# Side-chain substitutions in a minibinder against a PIN domain-containing protein

A loop histidine stood out as the only aromatic residue in the binding site of the target, a PIN domain-containing protein. The rest of the site was largely helical, mixing leucines and glycines with acidic side chains. All structures and binding outcomes described here came from prediction, and none from experiment.

Target sequence: MSSKVVLDASALLCLLNDEPGADRVVDVLTRSVIGTANLAEVVSKLRERGLSLDEVREALGGLHLDVRPLSPAQALIIGDLRPSTKALGLSLGDRACLALAIDLQAQMFTTDGPLASADVGITITNVRPLA

Starting binder, 66 residues: FEELIKLLKELAELSKGDSPKDQFYYNFYRSQVKVARKLIEDGSEFSEYLIAIQGFAFARKKKLAA

Computed backbone of the complex, before any changes:
């Protein structure tokens, strides 16, 4: 069992935006991991907020993130996840995050309730407190 | 490391405004106070994360002062 925690884009944005649940992401930040597909989603969101690419690079660089590229082995896992997760409506990015967590045998953090309910052999935590 | 916390709080105040970018930076610096405090409490004062936060905060303060 890896001590690493995989973050999807929503969990990282929860920290960056100081949203409810951010403290839980802070607690695992130094052992957290994010995949390149999910990082791309974060970059897109920050650009939509008006940050230049240089400003995005600067802000994310301050976090010293452990970023992992999507591997060919993970691509197979992503594809294999489709039948068992189809009813949940998970995006390619969601499945990429799951594949990384499965590959690392690591738990995963998200703010997405449906994703947190996926039964895919890893522990998935919704960091957002109930309303 | 009290100086870093003070700088991050100052940056949050300097970022206050109505634009989506201003709102992001205000919240972002508040989140970085949380990260820095956690790292200090964990005894990680020389960690790559704290060094990175210090470098970012100083560089940003210099840009805002120009």
């Amino acid at each position: 069992m890896s001590s690493k925690v995989v973050l999807d884009a929503s969990a990282l944005l929860c920290l960056l935006n100081d949203e409810p649940g951010a403290d839980r992401v802070v607690d695992v930040l130094t052992r957290s991991v994010i995949g390149t597909a999910n990082l791309a989603e974060v970059v897109s969101k920050l650009r939509e907020r008006g940050l230049s690419l240089d400003e995005v690079r600067e802000a994310l660089g301050g976090l010293h993130l452990d970023v992992r590229p999507l591997s060919p082995a993970q691509a197979l896992i992503i594809g294999d996840l489709r039948p068992s997760t189809k009813a949940l409506g998970l995006s390619l990015g969601d499945r990429a995050c799951l594949a990384l967590a499965i590959d690392l045998q690591a738990q995963m953090f998200t703010t997405d309730g449906p994703l947190a309910s996926a039964d895919v052999g890893i522990t998935i935590t919704n960091v957002r407190p109930l309303a | 490391f009290e100086e870093l916390i003070k700088l991050l709080k100052e940056l949050a105040e300097l970022s206050k405004g109505d634009s989506p970018k201003d709102q992001f930076y205000y919240n972002f610096y508040r989140s970085q106070v949380k990260v820095a405090r956690k790292l200090i409490e964990d005894g990680s004062e020389f960690s790559e994360y704290l060094i990175a936060i210090q470098g970012f905060a100083f560089a940003r303060k210099k840009k805002l002062a120009a």

The binder engaged the target through its second and third helices. Helix 2 laid Phe24, Tyr25 and Phe28 against a hydrophobic patch formed by target Leu16, Leu46, Leu51 and Ala59, while helix 3 ran past the target from His64 to Glu55. Each variant was built on and compared with the baseline, meaning the best design up to that point.

## 1. Methionine in place of Lys38

Methionine in place of binder Lys38 left predicted binding essentially unchanged. From helix 2, the lysine had rested against target Val26 and Asp27, whereas methionine kept only Val26. A long nonpolar side chain apparently sufficed here. The starting design remained the baseline.

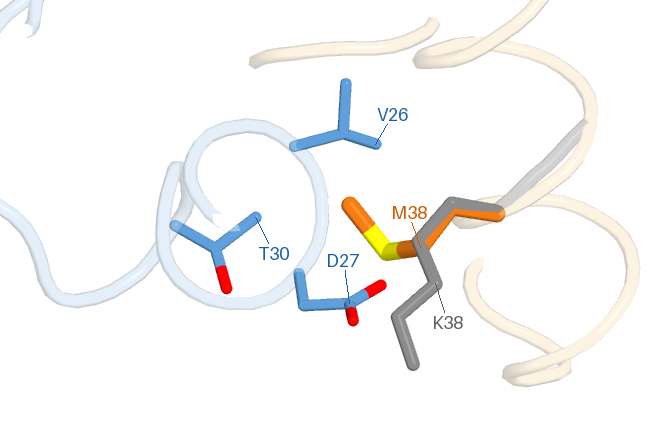
Methionine (new side chain, orange) in place of binder Lys38 (old side chain, gray), with target Val26, Asp27 and Thr30 in blue. Only one of the repeated predictions is pictured each time, with dashes for its possible hydrogen bonds; a bond that most other predictions lack is treated as absent in the text.

## 2. Leucine in place of Asp42

With leucine in place of Asp42, the binder was predicted to bind better. The aspartate, in helix 2, had no lasting target contact, and leucine only grazed target Thr30. Binder Phe46 also met Thr30, binder Val35 exchanged target Val26 for Leu15, and binder Tyr49 left target Leu63. Removing a negative charge near an acidic surface may have helped, as may the altered packing. This variant became the baseline.

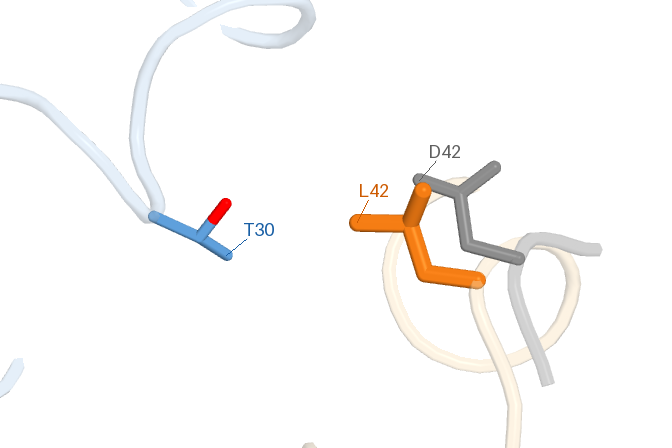
Leucine in place of binder Asp42, beside target Thr30.

## 3. Serine in place of Asn27

Serine in place of binder Asn27 made no clear difference to the modelled interaction. Both side chains reached from helix 2 to target Asn17, suggesting that the contact did not require an amide. Asparagine was retained.

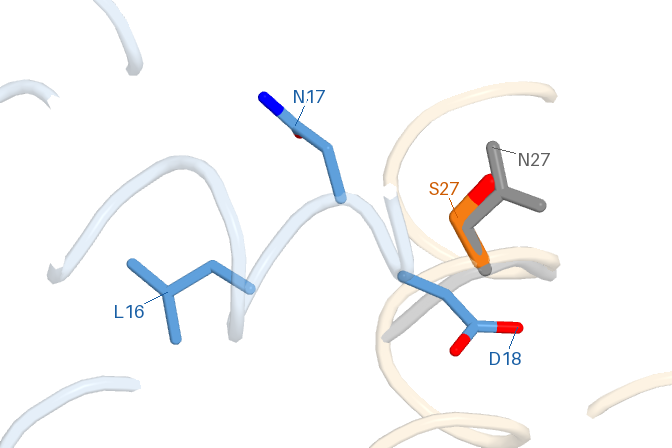
Serine in place of binder Asn27, with target Leu16, Asn17 and Asp18.

## 4. Histidine in place of Tyr49

The variant with histidine in place of binder Tyr49 was predicted to bind about as well as the baseline. The smaller ring, on helix 3, lay against target His64 as tyrosine had, which probably explained the tolerance. It was not carried forward.

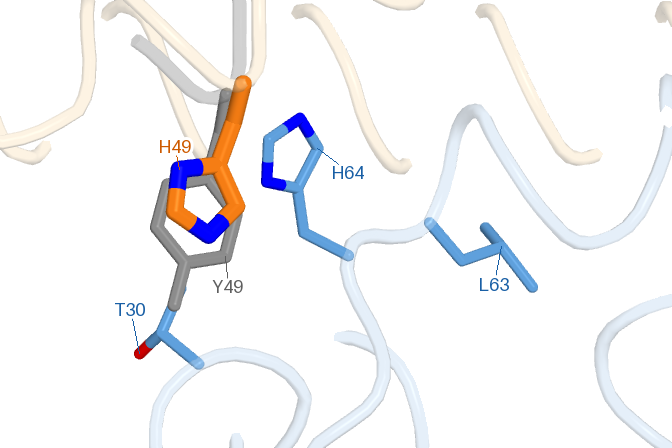
Histidine in place of binder Tyr49, with target Thr30, Leu63 and His64.

## 5. Isoleucine in place of Lys21 and asparagine in place of Lys38

With isoleucine in place of Lys21 and asparagine in place of Lys38, both in binder helix 2, the modelled interaction got weaker. Lys21 had formed a salt bridge with target Glu55 and a main-chain hydrogen bond with target Arg49, but isoleucine touched only target Gly50. Asparagine stayed against target Val26 while losing the salt bridge that Lys38 made to target Asp27 in this baseline.

Binder Pro20 also left target Arg49, and new contacts, including a hydrogen bond from binder Tyr25 to target Glu55, evidently did not compensate. Lost charge pairing was a plausible cause, although neither substitution was tested alone. Both lysines stayed.

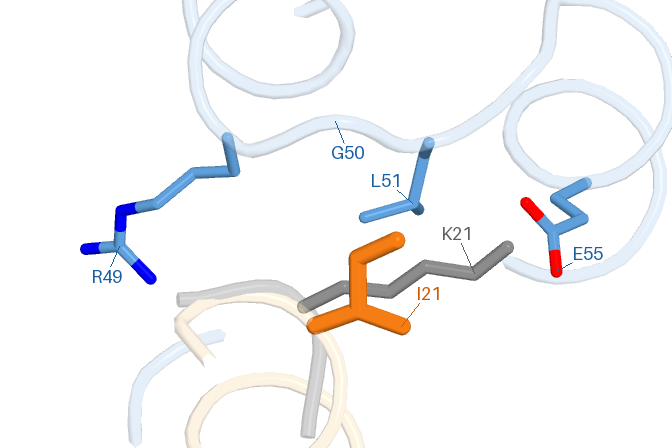
Isoleucine in place of binder Lys21, with target Arg49, Gly50, Leu51 and Glu55.

## 6. Leucine in place of Gln32

Leucine in place of binder Gln32 was predicted to stabilize the complex greatly. Either residue at this helix 2 position merely brushed target Leu63, so the contact changes lay elsewhere. Binder Phe28 gained target Leu63, binder Val35 returned from target Leu15 to Val26, and binder Tyr49 formed a hydrogen bond to the backbone of target Thr30. Binder Lys34 and Lys38 lost some packing against target Asp23 and Asp27, respectively.

Polar amides are costly to bury without hydrogen-bond partners, so leucine may have let the neighbouring hydrophobic residues settle more favorably. The substitution joined Leu42 in the baseline.

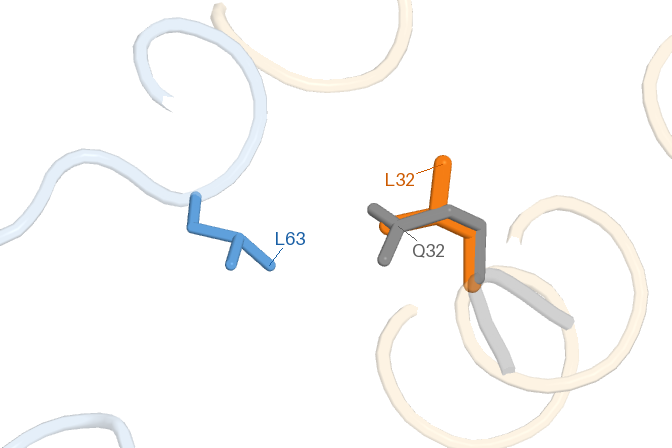
Leucine in place of binder Gln32, near target Leu63.

## 7. Glutamine in place of Asn27 and leucine in place of Phe56

A binder carrying glutamine in place of Asn27 and leucine in place of Phe56 was predicted to bind worse. Glutamine still met target Asn17. On helix 3, leucine preserved the ring's contacts with target Glu58 and Ala59 and added Gly62. Binder Phe28 lost target Leu63, but binder Pro20 and Lys21 gained contacts, so the pattern offered no clear explanation. Neither substitution was kept.

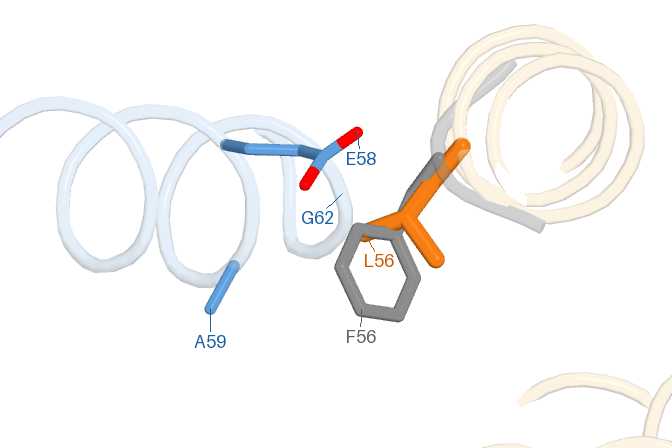
Leucine in place of binder Phe56, with target Glu58, Ala59 and Gly62.

## 8. Asparagine in place of Tyr25 and Tyr49

Asparagine in place of both Tyr25 and Tyr49 of the binder was predicted to destabilize the complex. Tyr25 had covered target Leu51, whereas its replacement found no consistent partner. At position 49, asparagine still reached target His64 but gave up both the packing and the backbone hydrogen bond at target Thr30. Binder Val35 also lost target Val26. Short polar side chains probably covered these surfaces less well than rings, though the cost could not be divided between the positions. Both tyrosines were retained.

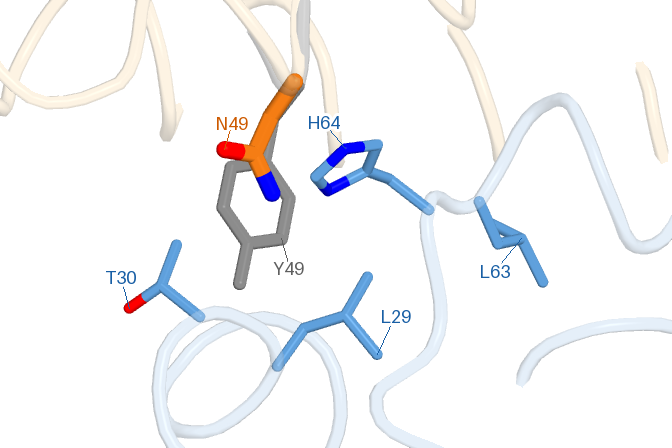
Asparagine in place of binder Tyr49, with target Leu29, Thr30, Leu63 and His64.

## 9. Valine in place of Ile53

Predicted binding held steady with valine in place of binder Ile53. The isoleucine, on helix 3, had only skimmed target Gly62, while valine formed a main-chain hydrogen bond with it. Binder Glu48 also gained a hydrogen bond to target His64. These bonds brought no evident advantage, and the baseline stood.

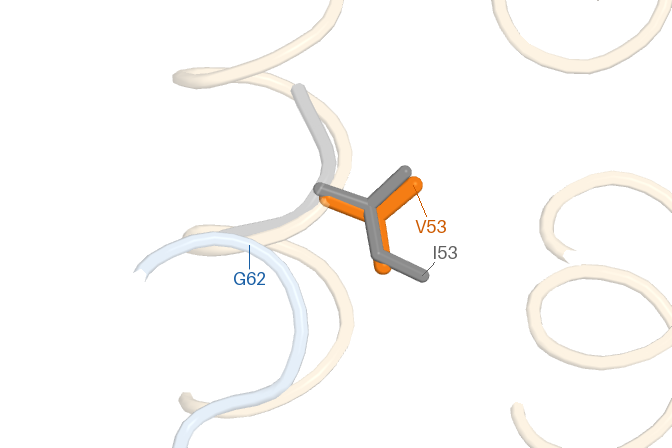
Valine in place of binder Ile53, beside target Gly62.

## 10. Glycine in place of Phe1 and proline in place of Ser44

With glycine in place of binder Phe1 and proline in place of binder Ser44, the modelled interaction got stronger. Neither loop position had a sustained target contact before or after, so contacts did not explain the gain. Proline may have stiffened the turn between the interface helices, or removing the terminal ring may have helped. The effects were not separated, and both substitutions entered the baseline.

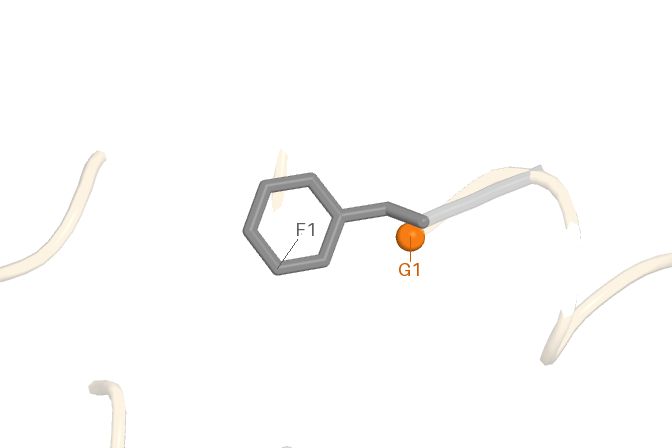
Glycine in place of binder Phe1, with no target residue near enough to show.

## 11. Alanine in place of Phe56

Alanine in place of binder Phe56 was predicted neither to stabilize nor to destabilize the complex appreciably. Packing against target Glu58 and Ala59 dwindled to glancing contact with target Glu58 and Gly62. Binder Phe24 lost target Ala59, and binder Phe28 traded target Leu63 for a main-chain hydrogen bond with target Leu16. The ring thus appeared dispensable, although it remained in the baseline.

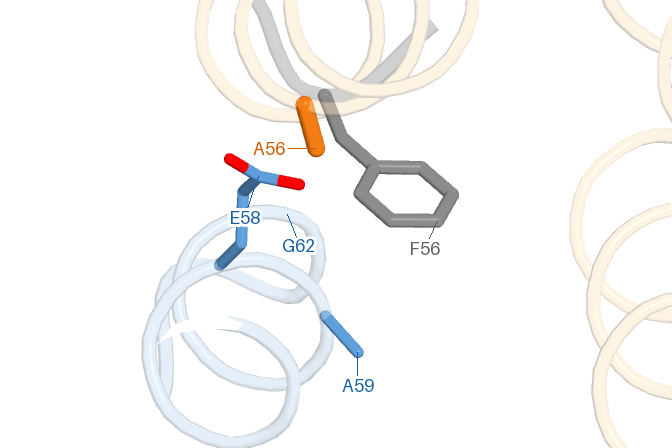
Alanine in place of binder Phe56, with target Glu58, Ala59 and Gly62.

## 12. Glutamate in place of Asn27

Glutamate in place of binder Asn27 gave much the same predicted binding. It kept target Asn17 and added a salt bridge to target Arg49. Surface charge pairs compete with water, which may be why this one yielded no clear benefit. It was not adopted.

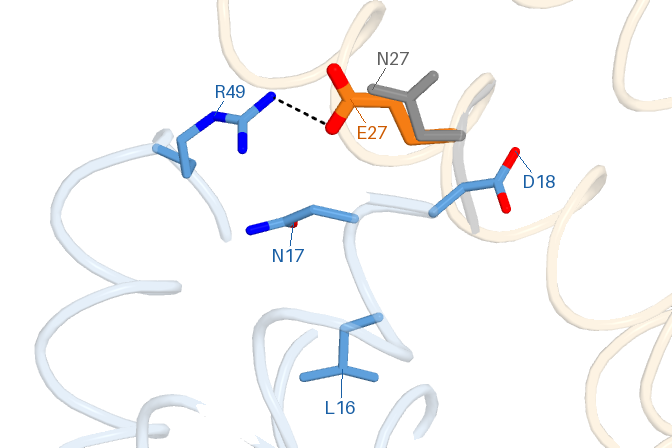
Glutamate in place of binder Asn27, with target Leu16, Asn17, Asp18 and Arg49.

## 13. Histidine in place of Ala52 and tyrosine in place of Phe56

Histidine in place of Ala52 and tyrosine in place of Phe56, both on binder helix 3, left the modelled interaction about as strong as before. Histidine kept alanine's contact with target Gly62 and extended to target His64, forming a hydrogen bond. Tyrosine added target Gly62 to the existing Glu58 and Ala59 contacts. This face seemed to accept extra bulk without rewarding it, and the pair was set aside.

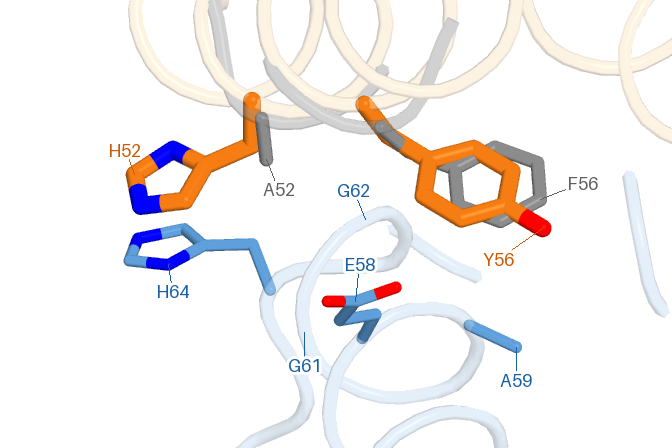
Tyrosine in place of binder Phe56 and histidine in place of binder Ala52, with target Glu58, Ala59, Gly61, Gly62 and His64.

## 14. Arginine in place of Lys38 and phenylalanine in place of Tyr49

With arginine in place of Lys38 and phenylalanine in place of Tyr49, the binder was predicted to bind comparably. Arginine reproduced lysine's contact with target Val26 and its salt bridge to target Asp27. Phenylalanine still lay against target Thr30 and His64 but lacked the hydroxyl for bonding to the Thr30 backbone, suggesting that the ring mattered more than that bond. The baseline was unchanged.

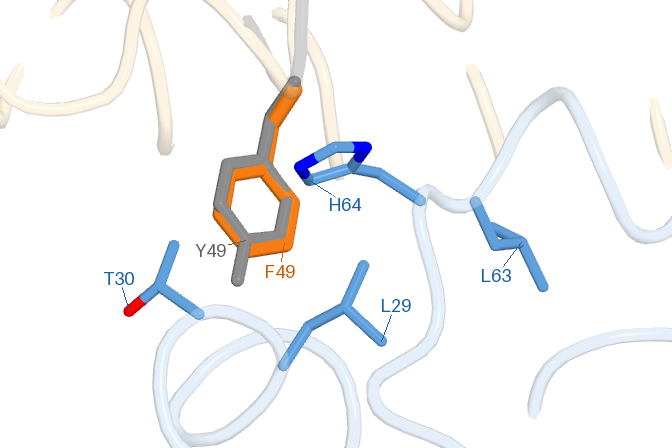
Phenylalanine in place of binder Tyr49, with target Leu29, Thr30, Leu63 and His64.

## 15. Alanine in place of Pro20 and histidine in place of Asn27

Alanine in place of Pro20 and histidine in place of Asn27, on binder helix 2, had little effect on the predicted stability of the complex. Like their predecessors, they met target Arg49 and Asn17, respectively, so neither contact appeared very selective. The pair was not carried forward.

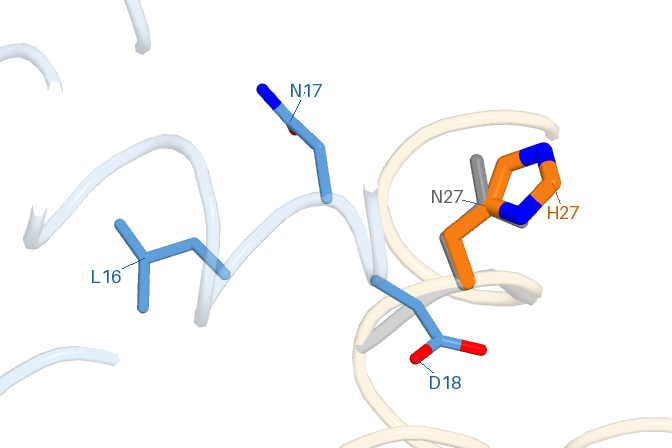
Histidine in place of binder Asn27, with target Leu16, Asn17 and Asp18.

## 16. Methionine in place of Lys38

On the updated baseline, methionine in place of binder Lys38 again left predicted binding about level. Contact with target Val26 survived, the salt bridge to target Asp27 disappeared, and binder Lys34 also reached Val26. That bridge therefore seemed expendable, and its loss alone was unlikely to explain variant 5. Lysine was retained.

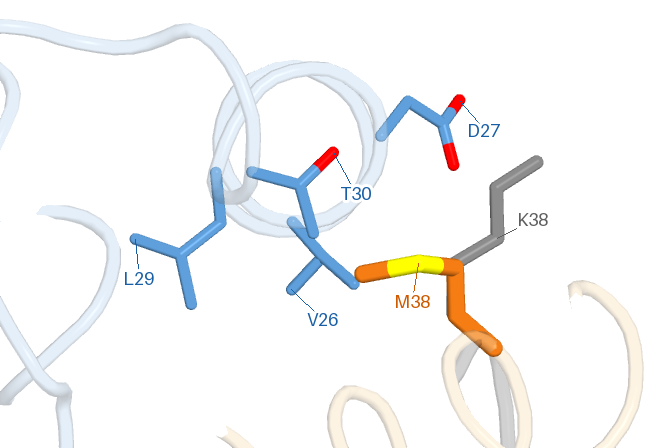
Methionine in place of binder Lys38, with target Val26, Asp27, Leu29 and Thr30.

## The resulting design and the target's preferences

The best design was variant 10, which was predicted to bind far better than the start, with a confidently modelled interface. It carried glycine in place of Phe1, leucine in place of both Gln32 and Asp42, and proline in place of Ser44.

Final binder: GEELIKLLKELAELSKGDSPKDQFYYNFYRSLVKVARKLIELGPEFSEYLIAIQGFAFARKKKLAA

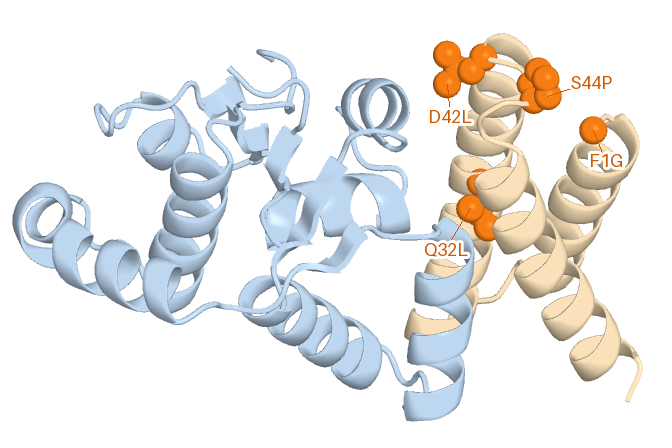
The final complex, with the target in pale blue, the binder in pale orange and side chains differing from the start as orange spheres.

The predictions favored a hydrophobic face on binder helix 2. Phe24, Tyr25 and Phe28 covered target Leu16, Leu46, Leu51, Ala59 and Leu63, while binder Val35 met target Val26 and Leu29, and binder Ser31 bonded to the backbone of target Leu15. Basic binder residues paired with the surrounding target acids: Lys21 with Glu55, Arg30 with Asp18, Lys34 with Asp18 and Asp23, Lys38 with Asp27, and Lys63 with Glu58. Most of these positions were never varied, so their roles rested on modelled contacts alone.

Among the varied binder positions, the predictions favored leucine at 32 above all, along with leucine at 42 and Gly1 together with Pro44, although these made little or no target contact. Position 49 suited an aromatic ring against target His64, and position 38 a long side chain, charged or neutral, against target Val26. Positions 27 and 56 accepted several residues, and extra polar contacts from 27, 52 or 53 brought no clear gain.

The changes to avoid were predicted to weaken binding only as tested, in pairs: glutamine at 27 with leucine at 56, isoleucine at 21 with asparagine at 38, and short polar asparagines in place of the rings at 25 and 49.